This site asks a binder to cover hydrophobic side chains that lie among charged ones. The target is a bacterial methylated-DNA--[protein]-cysteine S-methyltransferase, a DNA repair protein. One of its helices offers aromatic and small nonpolar residues, flanked by acids and bases that are costly to strip of water without a suitable partner. All structures and binding effects here are computed, and none has been measured.

Target sequence: MEVRYALGECSLGTVLVAASEKGICAISVGSDPEQLLHEFQDRFATAILTPGGKDFDAWVAHVVGFVESPGIGLSLPLDIRGTAFQQRVWQALTEIPLGTTISYTELAERIGSPKAVRAVASACATNTIALAIPCHRVVRSDGSLSGYRWGVERKRMLLEREVNAPTPLPG

Starting binder, a 64-residue minibinder: RSPGEISHSDVTDAEVDAIARGALRRHGPDGALRLFRRKARENEGSARSFYRRVLRAIERIIAQ

In silico complex, binder last:
């Protein structure tokens, strides 16, 4: 598997964008670019990792635009890789409307596995594509944020941004 | 659609506006202007045109 990658800047910090020949396979955010890159290399240790050229910076621009205004969407293809269970969870995540949240219990019910709440939370935590698979929209039943792979404060910022987002016209 | 088929000219006006507002949130007016003036100087072709689009958006937002 060959993966191109690059770093960019957004209001949440540094963003790492990675894509295979099929599409975006990773989006990560953090404050330390060296740590982001190290964690990416560890997760994709069996892949051939190539720094993106200047043409790949266009992919980063699309992702940064999406991070800054999620309502505009992300038109780039995704390369989603996971177990059948993970893909069921992640598909259900993509159906949560912008500016809304559901509980882990409700997510487990939606995928037909109401007793699998801990496994659902684990699948959310293994998400490799920030924002485009919107695991930040899942909270505890009491409304507390619990955790987020890229930091609970970023989860709070994303949820606030989505509640206040203007409704763009299509096209 | 393969990764090699995407260019800076494909970035929409809505995305440019979002990027400009994000830069203003992170760096403030002076920081955002300095950053994108530098990016425009350091690039050419469609990338340079893109950074100029973002710069113009930053200037427009500041003028509001």

The binder begins with an N-terminal loop lying along target D57, A58, W59 and H62. Its first helix then crosses target A61, V64, G65 and E68, reaching the loop around target S11. This design is the current lead, and every replacement is made in the binder.

## Round 1: E15A/R25M

Binder E15 hydrogen-bonds to target H62 and packs against H62 and I72. Binder R25 forms a salt bridge with target E68 and hydrogen-bonds to its backbone, though it also lies near the like-charged target R161.

In terms of predicted binding, E15A/R25M is a large step backward. No reliable pose emerges. Losing polar anchors at both ends of the helix is a plausible cause, but their separate shares are unknown.

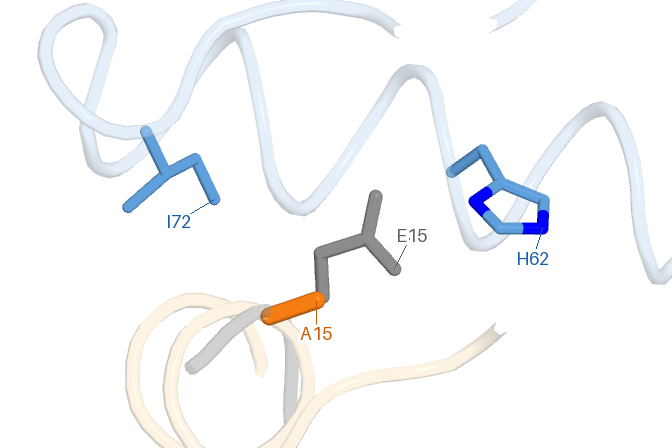
E15A overlaid on the lead's pose beside target H62 and I72, with the old side chain gray, the new one orange and target residues blue. In every panel, a dashed line is a polar contact in that particular model; the discussion ignores those that don't recur across predictions.

## Round 2: S7G/A18G/N43D

Binder S7 grazes target A58, A18 rests against target G65 and E68, and N43 hydrogen-bonds to target K54.

In this binder, S7G/A18G/N43D sharply reduces predicted binding, and its placement becomes uncertain. The glycines may loosen the loop and helix, and A18G removes a packing methyl group. N43D cannot be judged separately.

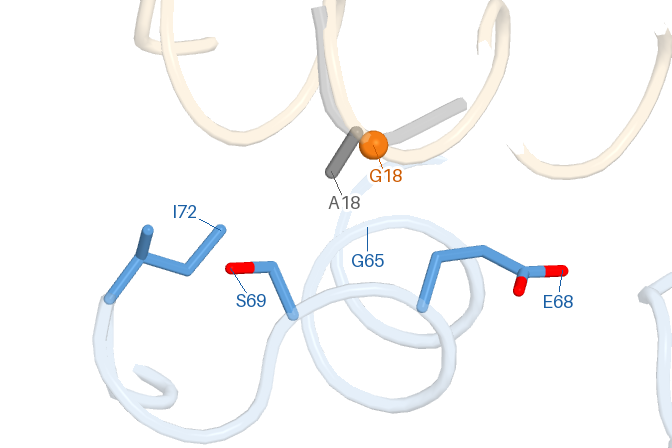
A18G overlaid on the lead's pose, with target G65, E68, S69 and I72.

## Round 3: S2I/E15L

Binder S2 only brushes target W59, while E15 engages target H62 and I72.

The S2I/E15L change seems to hurt badly in the model, leaving no dependable binding mode. Leucine could in principle pack against I72 but cannot hydrogen-bond to H62, which may contribute to the loss.

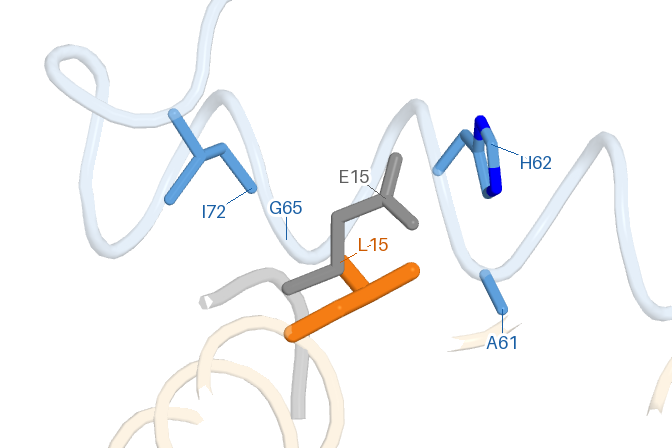
E15L with target A61, H62, G65 and I72.

## Round 4: S2A/A18L

Binder S2 sits at the edge of target W59, and A18 lies against target G65 and E68.

S2A/A18L falls far behind the current lead in predicted binding, and the complex is poorly defined. An alanine facing a glycine lets helices approach closely, so leucine may be too bulky here, although S2A is not ruled out as a cause.

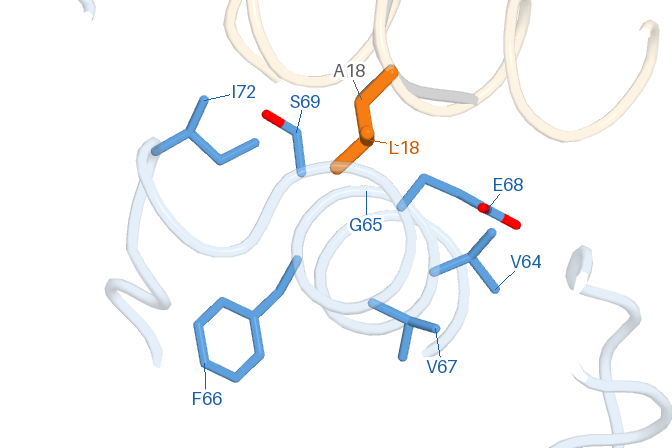
A18L overlaid on the lead's pose, with target residues V64 through S69 and I72.

## Round 5: H27Y

Binder H27, in the first helix, has no persistent contact with the target.

In this binder, H27Y greatly reduces predicted binding. The model finds no trustworthy pose, and the contacts do not explain why.

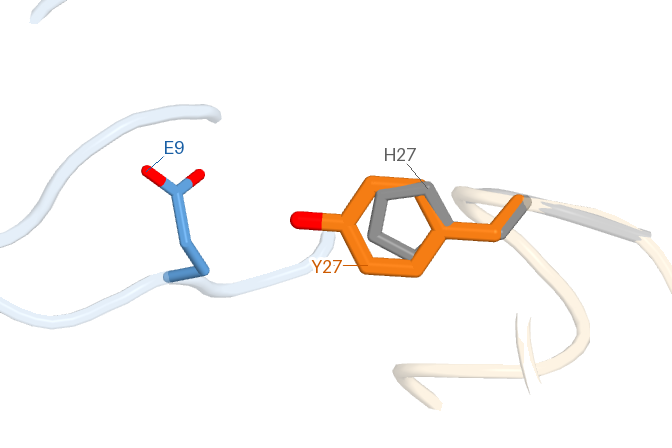
H27Y overlaid on the lead's pose, near target E9.

## Round 6: R1K/P3F/E15Q

Binder R1 grazes target P77. Binder P3 packs against target E21 and W59, with a backbone hydrogen bond to W59, and E15 contacts target H62 and I72.

The R1K/P3F/E15Q change seems to hurt predicted binding. K1 has no lasting contact, and F3 only skims target E21, having lost W59. Q15 keeps the hydrogen bond to target H62 and the packing on I72, but no longer packs against H62. Proline's compact, rigid ring probably seats the loop better than phenylalanine, though the penalty may be shared.

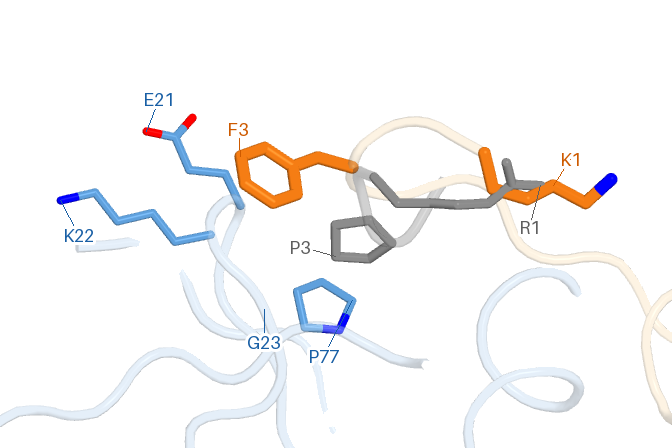
P3F and R1K, with the old binder overlaid on the new pose near target E21, K22, G23 and P77.

## Round 7: R26Y

Binder R26 lies against the target loop at S11 and G13.

In terms of computed binding, R26Y is a major step backward, with no convincing pose. Tyrosine replaces a flexible cation with a rigid, neutral ring, which may suit neither this loop nor the nearby acidic target E9.

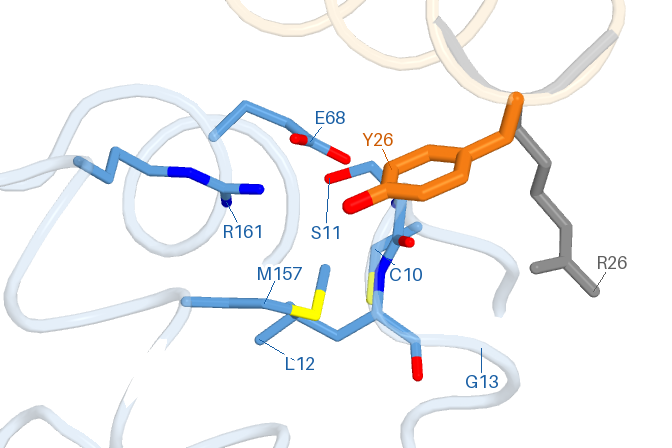
R26Y overlaid on the lead's pose, with target C10 through G13, E68 and R161.

## Round 8: I6K/V11L

Binder I6 packs against target W59 and L76, and V11 against target H62.

In this binder, I6K/V11L reduces predicted binding. The binder adopts a different pose, in which neither new residue keeps a regular contact. A charged lysine is probably a poor partner for the hydrophobic W59 and L76, and the longer leucine may also disturb the fit.

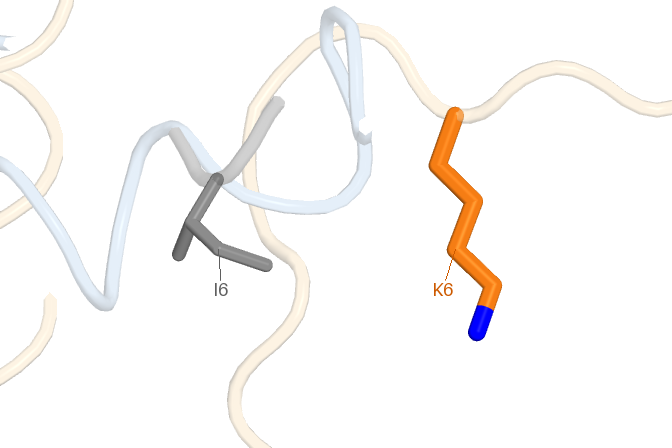
I6K, with the old binder overlaid on the new pose and no target residue close enough to draw.

## Round 9: R26V

Binder R26 again starts against target S11 and G13.

The R26V change seems to hurt severely in the prediction, and the docking is unreliable. Valine is small, so excess bulk cannot explain both this result and R26Y. Lost charge or flexible reach could.

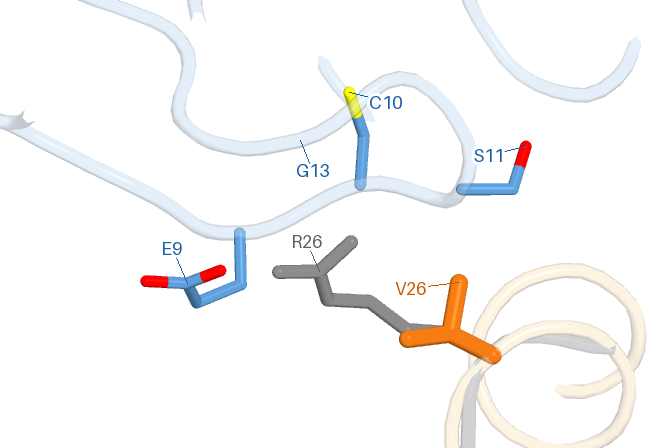
R26V overlaid on the lead's pose, with target E9, C10, S11 and G13.

## Round 10: G4E/G22A/R26H

Binder G4 lightly touches target R4, G22 grazes target S11 and E68, and R26 contacts target S11 and G13.

For predicted binding, G4E/G22A/R26H is a large setback, yielding no well-defined complex. Histidine is shorter than arginine and mostly neutral, in keeping with the earlier losses at this position. Either glycine replacement could also add strain or crowding.

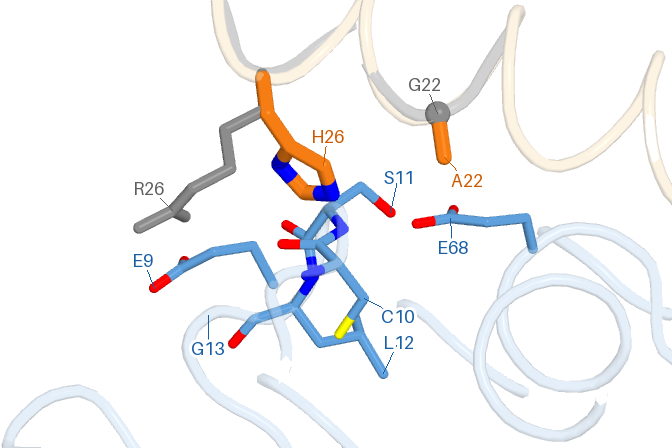
R26H and G22A overlaid on the lead's pose, with target E9 through G13 and E68.

## Round 11: P3N/R26Q

Binder P3 sits against target E21 and W59, and R26 against target S11 and G13.

In this binder, P3N/R26Q strongly reduces computed binding, and no pose can be trusted. Glutamine is flexible and polar but uncharged, while asparagine gives up proline's ring. Either loss could be responsible.

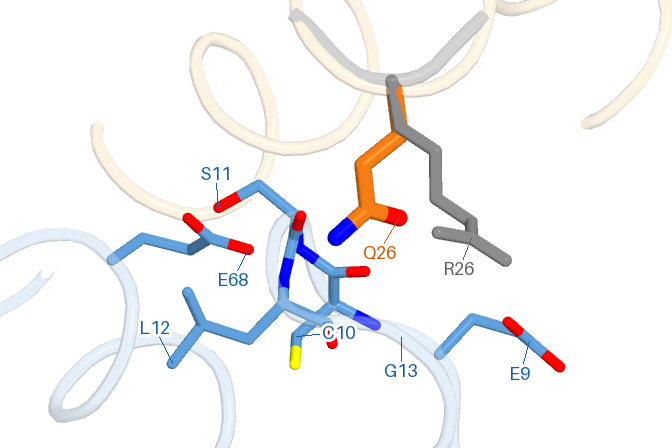
R26Q overlaid on the lead's pose, with target E9 through G13 and E68.

## Round 12: I6F/F50Y

Binder I6 covers target W59 and L76. F50, from the binder's third helix, packs against target A61.

The I6F/F50Y change seems to hurt predicted binding considerably. The pose shifts, and neither new ring stays in contact with the target. Phenylalanine may be the wrong shape for position 6, or the tyrosine hydroxyl may be unwelcome near the nonpolar A61.

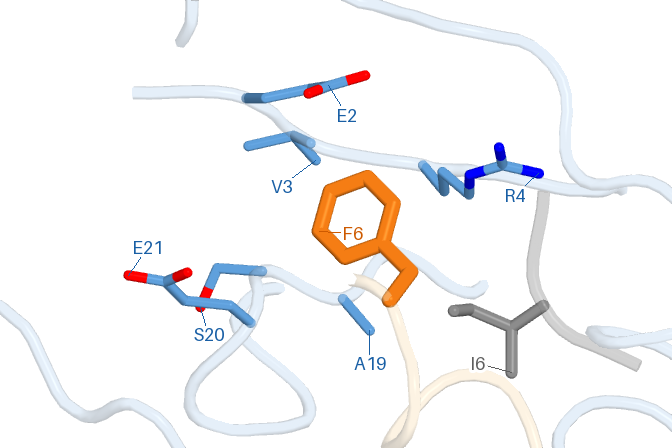
I6F, with the old binder overlaid on the new pose near target R4, S20 and E21.

## Round 13: D17E/R26K

Binder D17 has no regular target contact, and R26 rests on target S11 and G13.

In terms of predicted binding, D17E/R26K is an improvement, and it becomes the current lead. E17 still makes no steady contact. K26 packs against target E9 and S11 and hydrogen-bonds to the backbone of target C10.

Unlike tyrosine, valine, histidine and glutamine, lysine keeps a full positive charge on a long chain, and its smaller tip may fit this loop better than arginine's. Glutamate also favors helices more than aspartate, so D17E may share the credit.

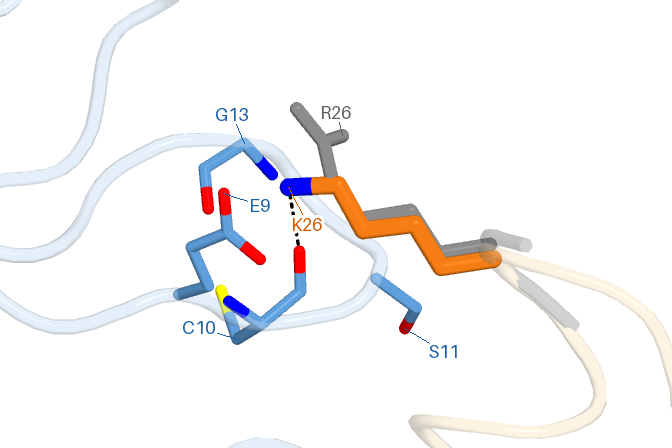
R26K with target E9, C10, S11 and G13.

## Round 14: L35V

L35, in the binder's second helix, makes only glancing contact with target E9.

In this binder, L35V boosts predicted binding and is carried forward. V35 has no sustained target contact, so the gain is not explained by a new interaction. The shorter side chain might leave more room around E9 or adjust the binder's own packing.

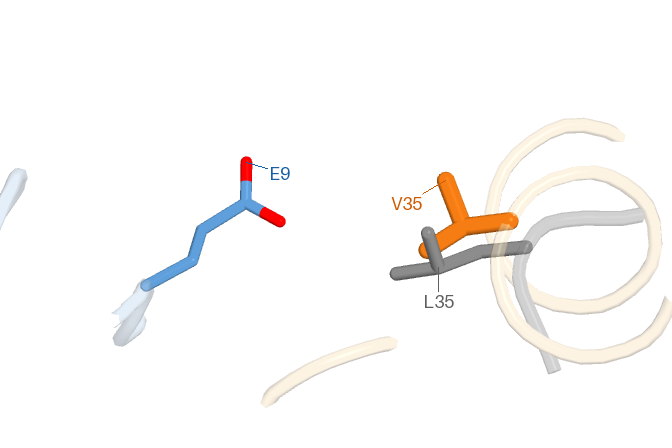
L35V near target E9.

## Round 15: H8F/H27Y/F36Y

Binder H8 packs against target D57 and A58. In the current lead, H27 hydrogen-bonds to target E9, while F36 has no consistent target contact.

The H8F/H27Y/F36Y change seems to help predicted binding, and all three replacements are kept. F8 retains the contacts with target D57 and A58, perhaps covering them better with its larger, nonpolar ring. Y27 merely brushes target E9, Y36 makes no steady contact, and binder P3 loses a contact with target F56.

No single replacement can be credited. H27Y alone was very damaging in round 5, so either its effect depends on the surrounding sequence or its companions outweigh it.

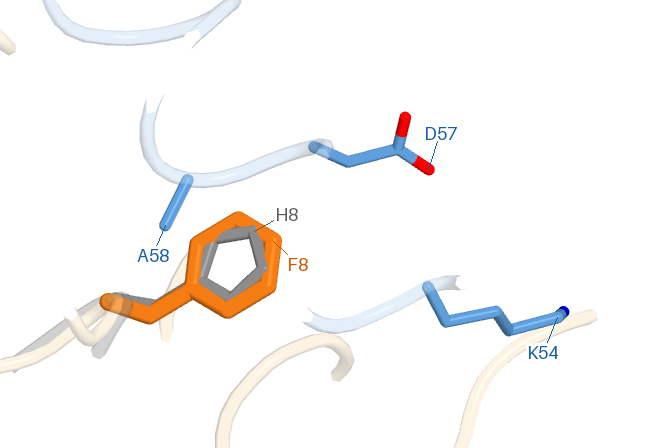
H8F with target K54, D57 and A58.

## Round 16: E15Q

Binder E15 hydrogen-bonds to target H62 and packs against H62 and I72.

In terms of predicted binding, E15Q is a step backward from the current lead and is dropped. As in round 6, Q15 keeps the hydrogen bond and the I72 contact but loses its packing against H62. Binder A18 gains a contact with target E68, which does not make up the difference. Since alanine and leucine also appeared only in poorer designs, the carboxylate itself probably matters, especially if H62 is partly protonated.

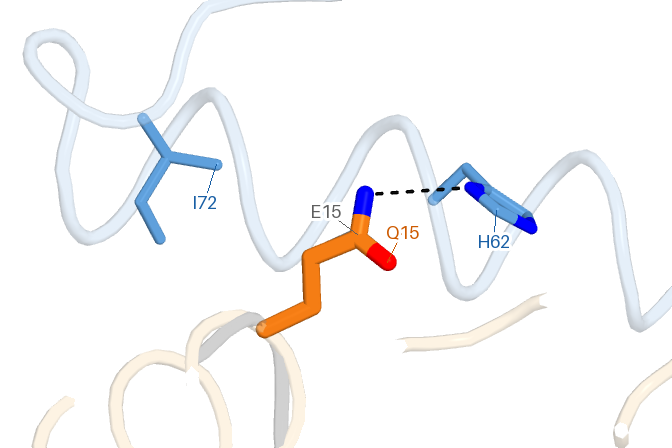
E15Q with target H62 and I72.

## What this target wants

The best design is the round 15 lead, carrying H8F/D17E/R26K/H27Y/L35V/F36Y. It is predicted to bind far better than the start, with a confidently modelled interface.

Final binder: RSPGEISFSDVTDAEVEAIARGALRKYGPDGALRVYRRKARENEGSARSFYRRVLRAIERIIAQ

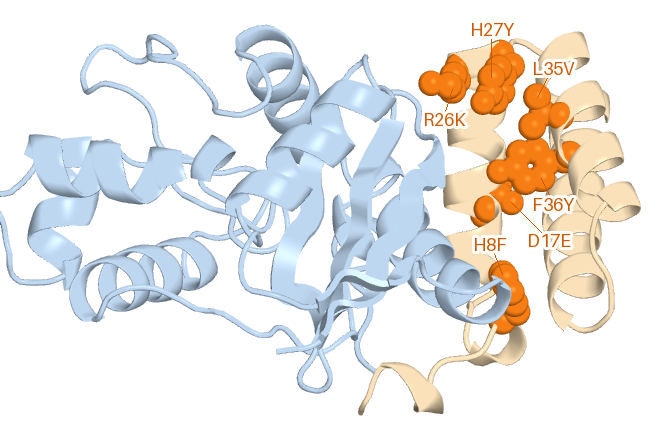
The final complex, with the target pale blue, the binder pale orange and side chains that differ from the start as orange spheres.

The predictions favor a hydrophobic N-terminal loop. Binder P3 packs on target E21 and W59, I6 on A58, W59 and L76, F8 on D57 and A58, and V11 on H62. Against the target helix they favor close nonpolar packing, with the small binder A18 on G65, I19 on A61, V64 and G65, and F50 on A61. Most of these preferences rest on combined replacements, and I19 was never varied.

Around this core, the predictions favor charged anchors: binder E15 at target H62, R25 at target E68, and K26, which in the final model forms a salt bridge with target E9 and hydrogen-bonds to the C10 backbone. The evidence from single replacements is clearest for glutamate at 15, a long cation at 26 and valine over leucine at 35.

The models argue against neutral residues at binder positions 15 and 26 and, less directly, against replacing P3, putting lysine or phenylalanine at 6, or changing the size of A18. Tyrosine at 27 is supported only alongside the other retained replacements.